Mutations in a minibinder against a DUF6933 protein

The target is a DUF6933 domain-containing protein from Paenibacillaceae, and the sequence used may be only one domain of it. All structures and binding effects described here are computed, and none is measured by experiment.

Target sequence: MFVLKCTQKLLKDMKVPPSEIHITSPLSSWHVNMYKLRNRKLIIFVNDYSRLCLIISGIRSAQPAKLFETFRTELRSYMLAEEIEEHVVNTYLSSADEIWITKTDSRSVLGTMNEMMIYTEVSYNKSETNEERLRWLNRSIYSPIDYKEPIHVFKEALQQAYS

Starting minibinder, 92 residues: MRRVLREAARVIVGYLEFVRAGSDDPEEREREKERRLREARRKIEKTGGTRNLRELYEEVARRAEEEGVSEFVDRLVLDLFQLVKRYDAENR

Here is the predicted structure of the unmutated complex.
């Protein structure tokens, strides 16, 4: 199962109370926030283990079913774009059929998320695709993961879990 | 702190003015960019590093607009921040 640890801002927007605490692996846990950038609503997901980032836009309603569908679809697309083997993608995302919404619980993950939000603000007006933006964010280095790149930590974790 | 951020912003925007002055040598431009980003990093280091990223961006953007060079500022601010992070990694 996956756990989406949502900020209070996002919980209020979805009009959903958080569920009871659900414990799963950090690799299947994500911190999630909503923010506005130049009048666009963006939702940012940051993986608890690897700090891998996913950003989605264009969501009119933050209903949980729509958010889950979009999260799975966009994450699959990005993982394939990063040349992760399809069978690994399918195995990892098979656990995303069950998703729980809980509260945020890590200042460290939120700190990385806030840093990434600033980066998107700085570069938002470029002719950059969302995939190009994600590639840049996921190849920056962050101290909570020992100054490694999120994409490399994520790929290594998948290889160890599903190889 | 505010004075140091303004000084760092002045150094960063000065690179864009250097480029506008017409240097065509890619190696000269890269050396000058690196030199100015290292100078800006040293100033920021005294103010608590990455905690002031938003304030630094605002100062750089404001000054770049005053100097008519705002379209290039985003890349330089990102490059500076990556230099700060690489320096931190080397000195952990």
């Amino acid at each position: 199962m996956f756990v989406l640890k949502c900020t209070q801002k996002l919980l209020k927007d979805m009009k959903v109370p958080p569920s009871e605490i659900h414990i799963t692996s950090p690799l299947s846990s994500w911190h999630v926030n909503m923010y506005k950038l130049r009048n666009r609503k963006l939702i940012i997901f940051v993986n608890d283990y690897s700090r891998l980032c996913l950003i989605i836009s264009g969501i009119r309603s933050a209903q949980p079913a729509k958010l889950f569908e979009t999260f799975r679809t966009e994450l699959r697309s990005y993982m394939l774009a990063e040349e992760i083997e399809e069978h690994v993608v399918n195995t990892y995302l098979s656990s995303a059929d069950e998703i729980w919404i809980t509260k945020t619980d890590s200042r460290s993950v939120l700190g990385t998320m806030n840093e990434m939000m600033i980066y998107t603000e700085v570069s938002y007006n470029k002719s950059e695709t969302n995939e190009e933006r994600l590639r840049w964010l996921n190849r920056s280095i962050y101290s909570p993961i020992d100054y490694k790149e999120p994409i490399h930590v994520f790929k290594e974790a998948l290889q160890q879990a599903y190889s | 702190m505010r004075r140091v951020l303004r000084e760092a912003a002045r150094v960063i925007v000065g690179y864009l003015e250097f480029v506008r002055a017409g240097s065509d040598d890619p190696e000269e431009r890269e050396r000058e960019k690196e030199r100015r980003l290292r100078e800006a990093r040293r100033k920021i280091e005294k103010t608590g590093g990455t905690r002031n990223l938003r304030e630094l961006y605002e100062e750089v953007a404001r000054r770049a607009e005053e100097e008519g060079v705002s379209e290039f500022v985003d890349r330089l601010v990102l490059d500076l921040f990556q230099l700060v992070k690489r320096y931190d990694a080397e000195n952990r």

The site spans target helix residues, including E115, I118, Y119, V122 and W136, and loop residues such as S140, I141 and Y147. The binder faces it with helices 3 and 4. Each design is made from, and compared with, the best design so far, initially the starting sequence. All mutations are in the binder.

Design 1. K85I replaces a helix 4 lysine that forms a salt bridge with target E115, hydrogen bonds to Y119, S140 and the I141 backbone, and packs against I141. The mutation is predicted to destabilize the complex and is dropped. No reliable binding mode emerges, probably because isoleucine offers hydrophobic surface but has neither the reach nor the charged amino group to satisfy these polar partners.

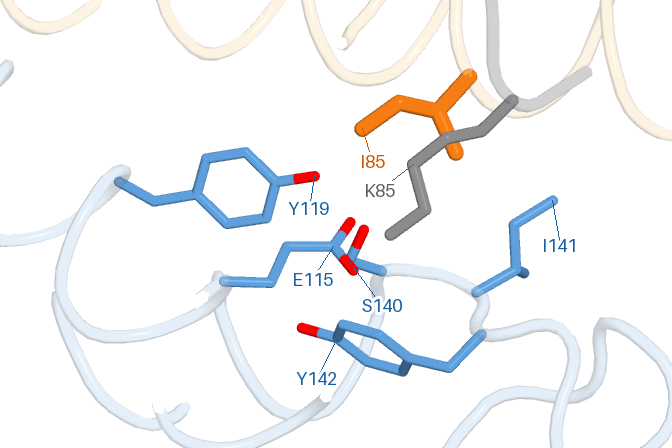
K85I beside target E115, Y119, S140, I141 and Y142, with the old side chain in gray, the new one in orange and target residues in blue. Each close-up shows one of several predicted models, with close polar atoms joined by dashes; the text follows the consensus of the predictions, so the two can differ.

Design 2. D88F changes a helix 4 aspartate lying against target Y147. This design is predicted to bind more weakly and is not kept. Its position on the target is uncertain. Pairing aromatic rings can be favorable, but the bulkier phenylalanine may fit poorly here.

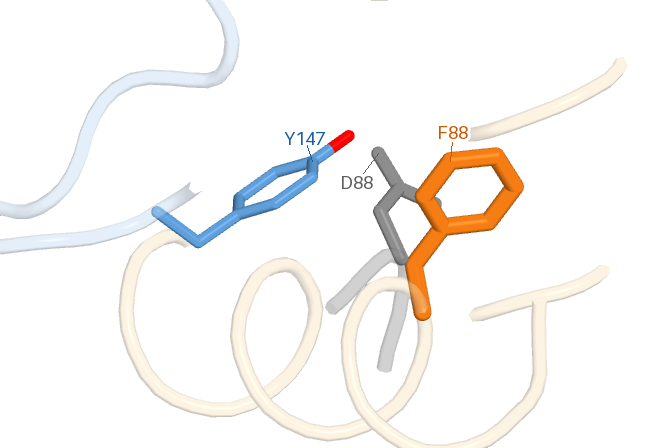
D88F next to target Y147.

Design 3. In R54M+Q82Y, the helix 3 arginine being replaced forms a salt bridge with target E121, while the helix 4 glutamine packs against W136 and hydrogen bonds to S140. Predicted binding is essentially unchanged, so the starting sequence stays. M54 only grazes target I118 and E121, and Y82 lightly brushes W136, R139 and S140. A new salt bridge between binder R75 and target E128 may offset the losses.

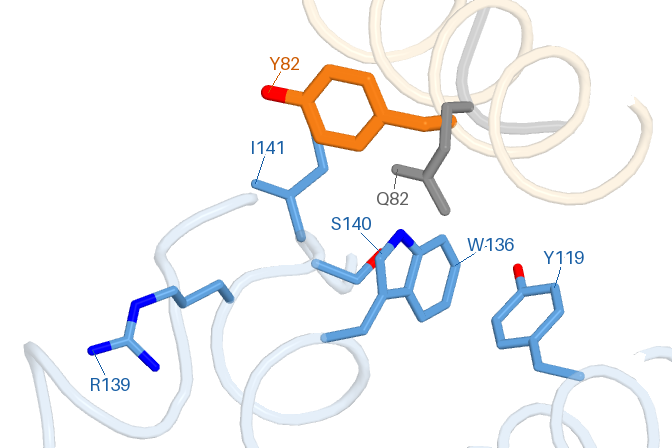
Q82Y with target Y119, W136, R139, S140 and I141.

Design 4. R63V+F72D+D74Y combines changes in helix 3, the following loop and helix 4. Of the original residues, only D74 makes steady contact, resting against target V122 and K126. Together the mutations are predicted to stabilize the complex, and all are carried forward. V63 and D72 have no steady target contact, and Y74 just skims V122. Elsewhere, binder T50 now packs against target E115, and binder R75 engages E128 and W136, while binder D88 loses Y147 and R92 loses its hydrogen bond to the D146 backbone. The binder may be seated slightly differently, but this comparison cannot credit any one mutation.

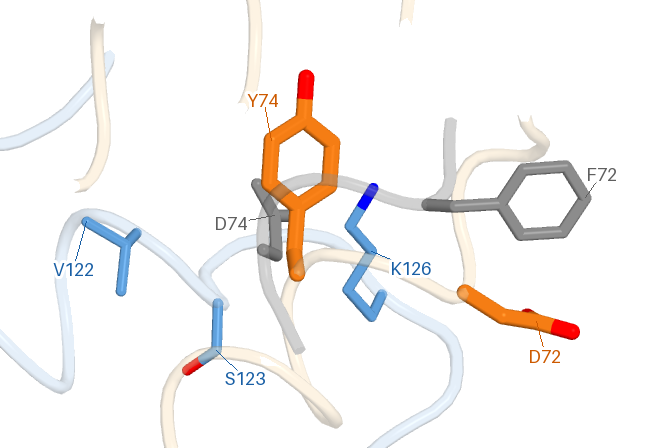
D74Y and F72D, shown with target V122, S123 and K126.

Design 5. R86V alters a helix 4 arginine that, in the best design so far, hydrogen bonds to the target R139 backbone, packs against I141 and forms a salt bridge with E149. Weaker binding is predicted, and the arginine stays. Valine makes only marginal contact with I141, and binder D79 loses its hydrogen bond to target W136. The long, charged side chain probably ties the target loop to helix 4 in a way that a short hydrophobic one cannot.

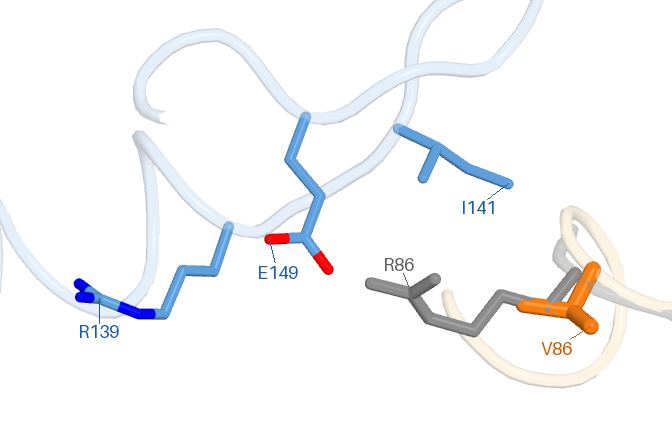
R86V with target R139, I141 and E149.

Design 6. R75G+F81I changes two helix 4 residues. R75 hydrogen bonds to target S123, pairs with E128 and lies against W136, while F81 packs on Y119. The pair is predicted to destabilize the complex and is set aside. Neither new residue holds a steady target contact, and the bond from binder D79 to W136 disappears. Lost contacts and glycine's low helix propensity could both contribute, though the two mutations cannot be separated.

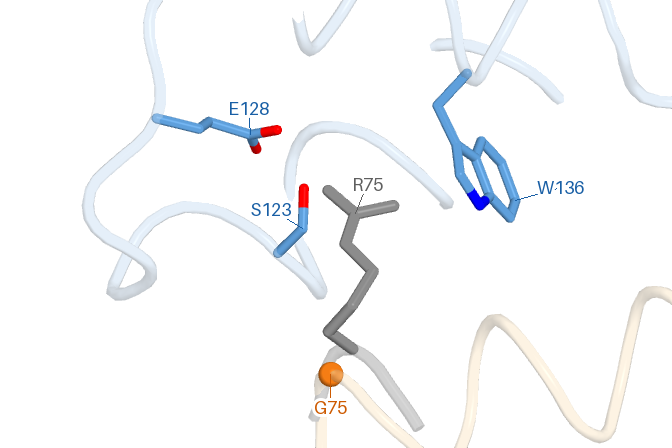
R75G with target S123, E128 and W136.

Design 7. Y57Q+K85Y replaces the helix 3 tyrosine that covers target V122, along with the lysine that engages E115, Y119 and I141. The design is predicted to bind much more weakly and is discarded. It has no well-defined placement on the target. Like isoleucine in design 1, tyrosine cannot supply the salt bridge to E115, and glutamine may also cover V122 less well than an aromatic ring.

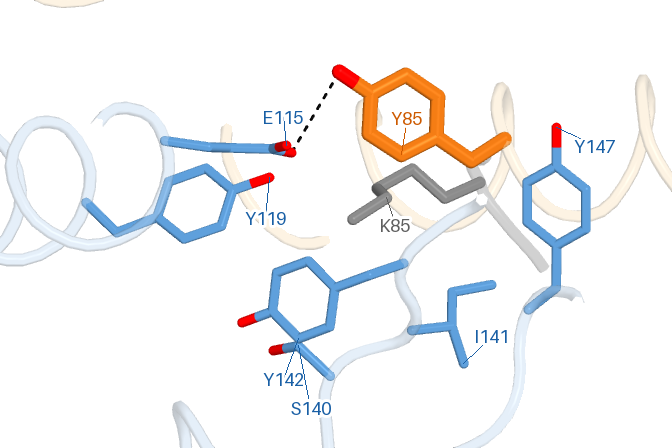
K85Y among target E115, Y119, S140, I141, Y142 and Y147.

Design 8. D79K reverses the charge of a helix 4 residue that hydrogen bonds to target W136. This single mutation is predicted to destabilize the complex strongly, so aspartate is retained. The model cannot dock the variant with confidence. Aspartate can accept a hydrogen bond from the tryptophan ring NH, whereas charged lysine cannot, which suggests that a compact acceptor suits this spot.

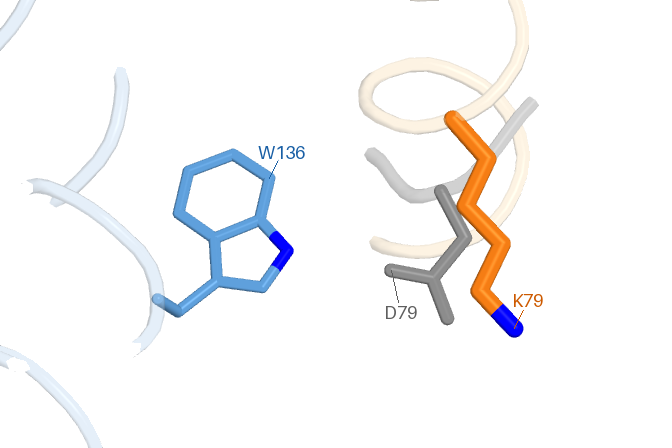
D79K beside target W136.

Design 9. R54E+L78K+D79F alters the arginine paired with target E121, the aspartate bonded to W136, and a helix 4 leucine nestled among Y119, V122, S123 and W136. Much weaker binding is predicted, and none of the mutations is kept. No dependable pose is found. Each change is a plausible cause: E54 would face a like charge, K78 would bring a charge into a largely hydrophobic patch, and F79 cannot replace the hydrogen bond.

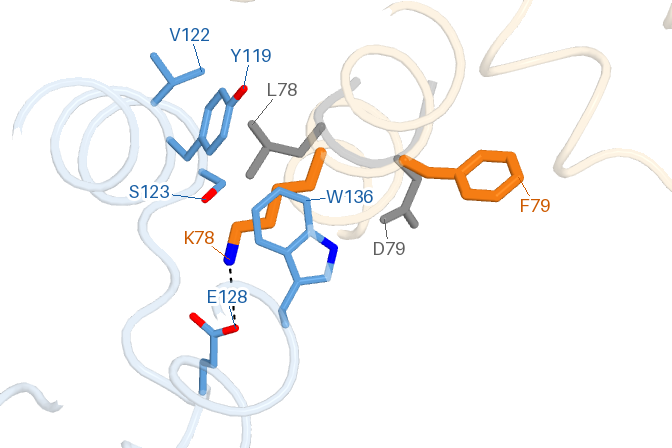
L78K and D79F with target Y119, V122, S123, E128 and W136.

Design 10. N52G removes a helix 3 side chain that has no steady contact with the target. The variant is predicted to bind more tightly and becomes the best design so far. G52 makes no steady contact either, and binder R75 stops packing against target W136. The contacts do not explain the gain.

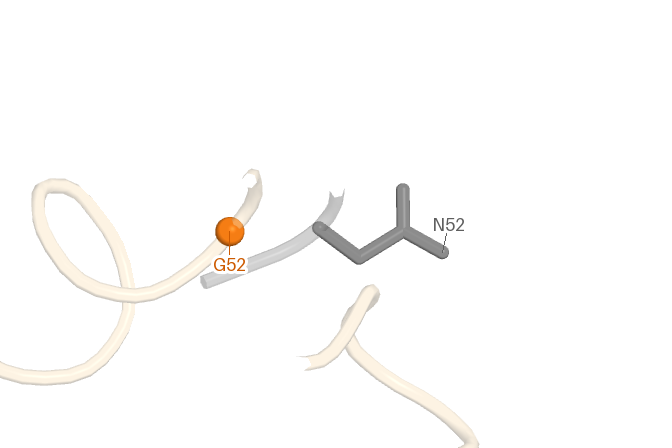
N52G, with no target residue close enough to be drawn.

Design 11. R54K+Y57F+R86L changes R54, which touches target I118 and pairs with E121; Y57, which rests on V122; and R86, which engages the R139 backbone, I141 and E149. The combination is predicted to destabilize the complex considerably and is not adopted. K54 keeps its salt bridge but leaves I118, F57 still covers V122, and binder L78 loses V122. L86 retains only the packing against I141. As in design 5, losing the polar bonds of R86 is a likely factor, although the other changes may add to it.

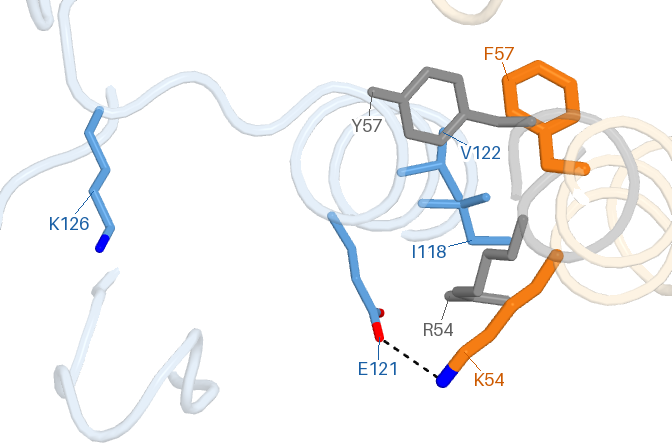
R54K and Y57F with target I118, E121, V122 and K126.

Design 12. G14A adds a methyl group in helix 1, at a position without steady target contact. Predicted binding stays about the same, and the mutation is not carried forward. A14 also stays clear of the target. Alanine generally favors helices more than glycine does, but no benefit is evident here.

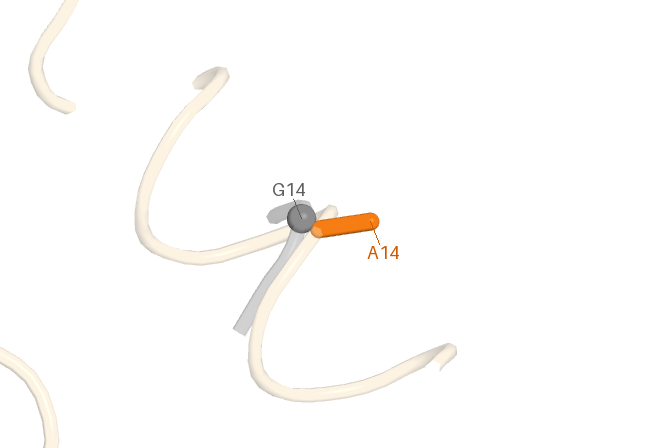
G14A, with no target residue within drawing range.

Design 13. A21S introduces a hydroxyl at a loop position that does not steadily touch the target. It is predicted to stabilize the complex and is kept. S21 makes no steady contact itself, but binder T50 gains packing against target Y119. Any effect is presumably indirect, perhaps through a small adjustment of the binder's fold.

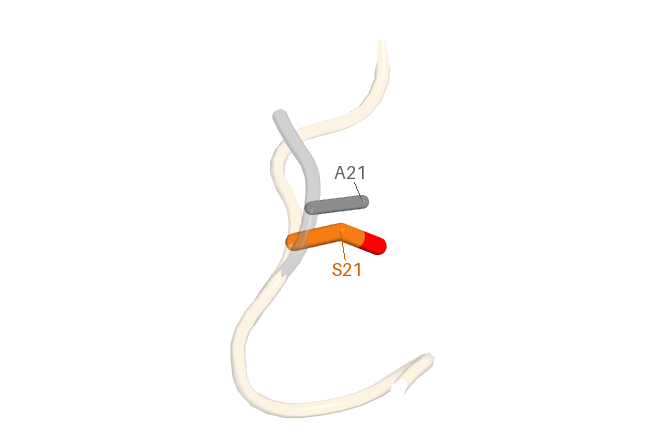
A21S, with no target residue near enough to show.

Design 14. T50M+D79Y+R92Y replaces the helix 3 threonine lying against target E115, I118 and Y119, the aspartate bonded to W136, and the terminal arginine that pairs with D146 and packs on Y147. This design is predicted to bind far more weakly and is dropped. Its binding mode is unresolved. The result fits the other replacements of D79, all by larger, non-acidic residues, but crowding by M50 or loss of the R92 salt bridge could also matter.

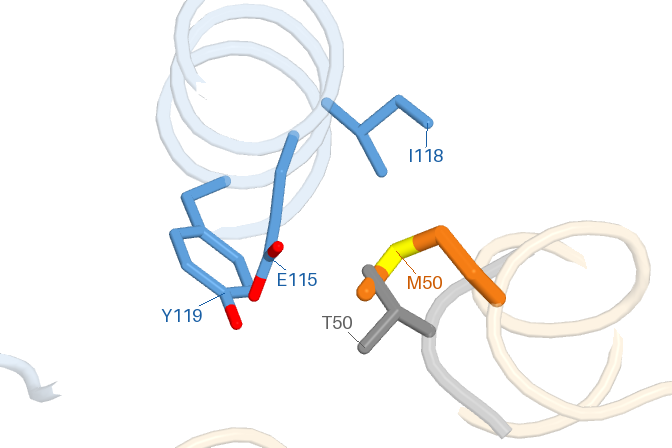
T50M with target E115, I118 and Y119.

Design 15. Y74D restores the starting residue at a helix 4 position where tyrosine now packs against target S123, K126 and E128. The reversion is predicted to destabilize the complex markedly, so tyrosine stays. D74 makes only glancing contact with target V122, S123 and Y124. Binder L78 gains contact with S123, but T50 loses Y119 and R54 loses its packing on E121. The ring probably provides coverage that a short aspartate lacks, and a negative charge may be unwelcome near E128. This supports a role for D74Y in design 4.

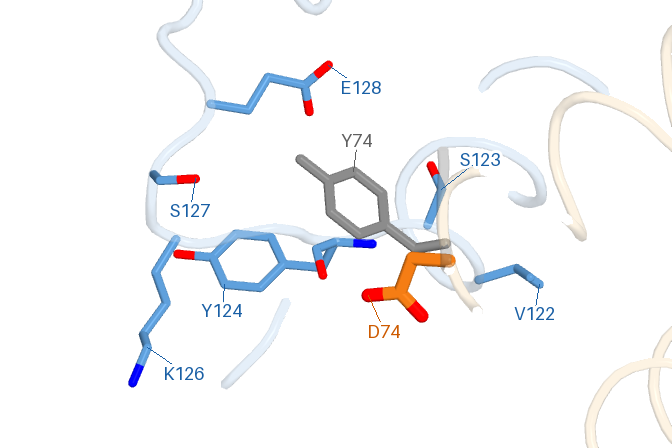
Y74D with target V122, S123, Y124, K126, S127 and E128.

Design 16. G14A+L83D pairs the helix 1 alanine with a helix 4 mutation; neither original residue contacts the target steadily. Tighter binding is predicted, and both mutations are kept. The new residues make no steady target contact, so the interface offers no explanation. G14A alone was neutral in design 12, which hints at L83D, but that comparison lacked A21S and L83D is never tested alone.

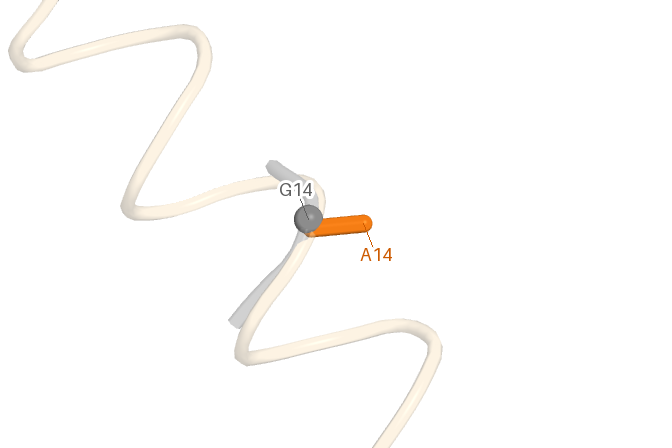
G14A, with no target residue close enough to appear.

Design 16 is the best overall, carrying G14A+A21S+N52G+R63V+F72D+D74Y+L83D. It is predicted to bind much more tightly than the starting sequence, with a confidently modelled interface. Among its mutated residues, only Y74 touches the target steadily.

Final sequence: MRRVLREAARVIVAYLEFVRSGSDDPEEREREKERRLREARRKIEKTGGTRGLRELYEEVARVAEEEGVSEDVYRLVLDLFQDVKRYDAENR

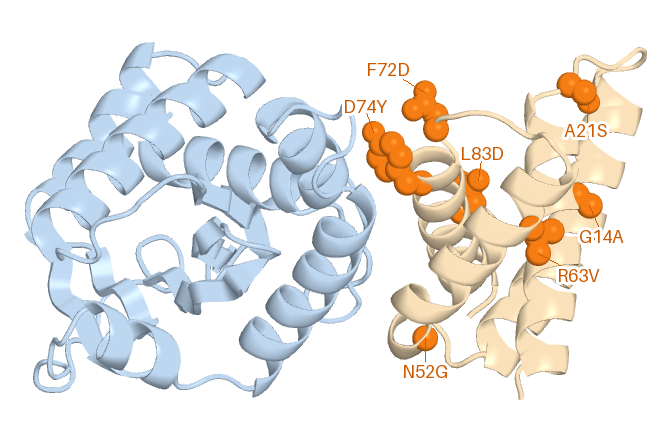
The final complex, with the target in pale blue, the binder in pale orange and side chains that differ from the start as orange spheres.

Against this target, the predictions favor a hydrophobic center bordered by specific polar bonds. Binder T50, L53, Y57 and L78 cover the surface formed by target I118, Y119 and V122, with L78 also reaching W136. Single mutations give the clearest support to an aromatic ring at binder position 74 against target S123, K126 and E128, a compact hydrogen bond acceptor at 79 for W136, and long positive side chains at 85 and 86 for E115, E149 and the loop from R139 to I141. Binder R54 and R75 add salt bridges to target E121 and E128, though their individual value is not isolated. The predictions disfavor hydrophobic replacements at 85 or 86, lysine at 79, aspartate at 74 and phenylalanine at 88, and, less certainly, a charge at 78. They also favor some changes away from the contact surface, such as N52G and A21S, for reasons the contacts leave open.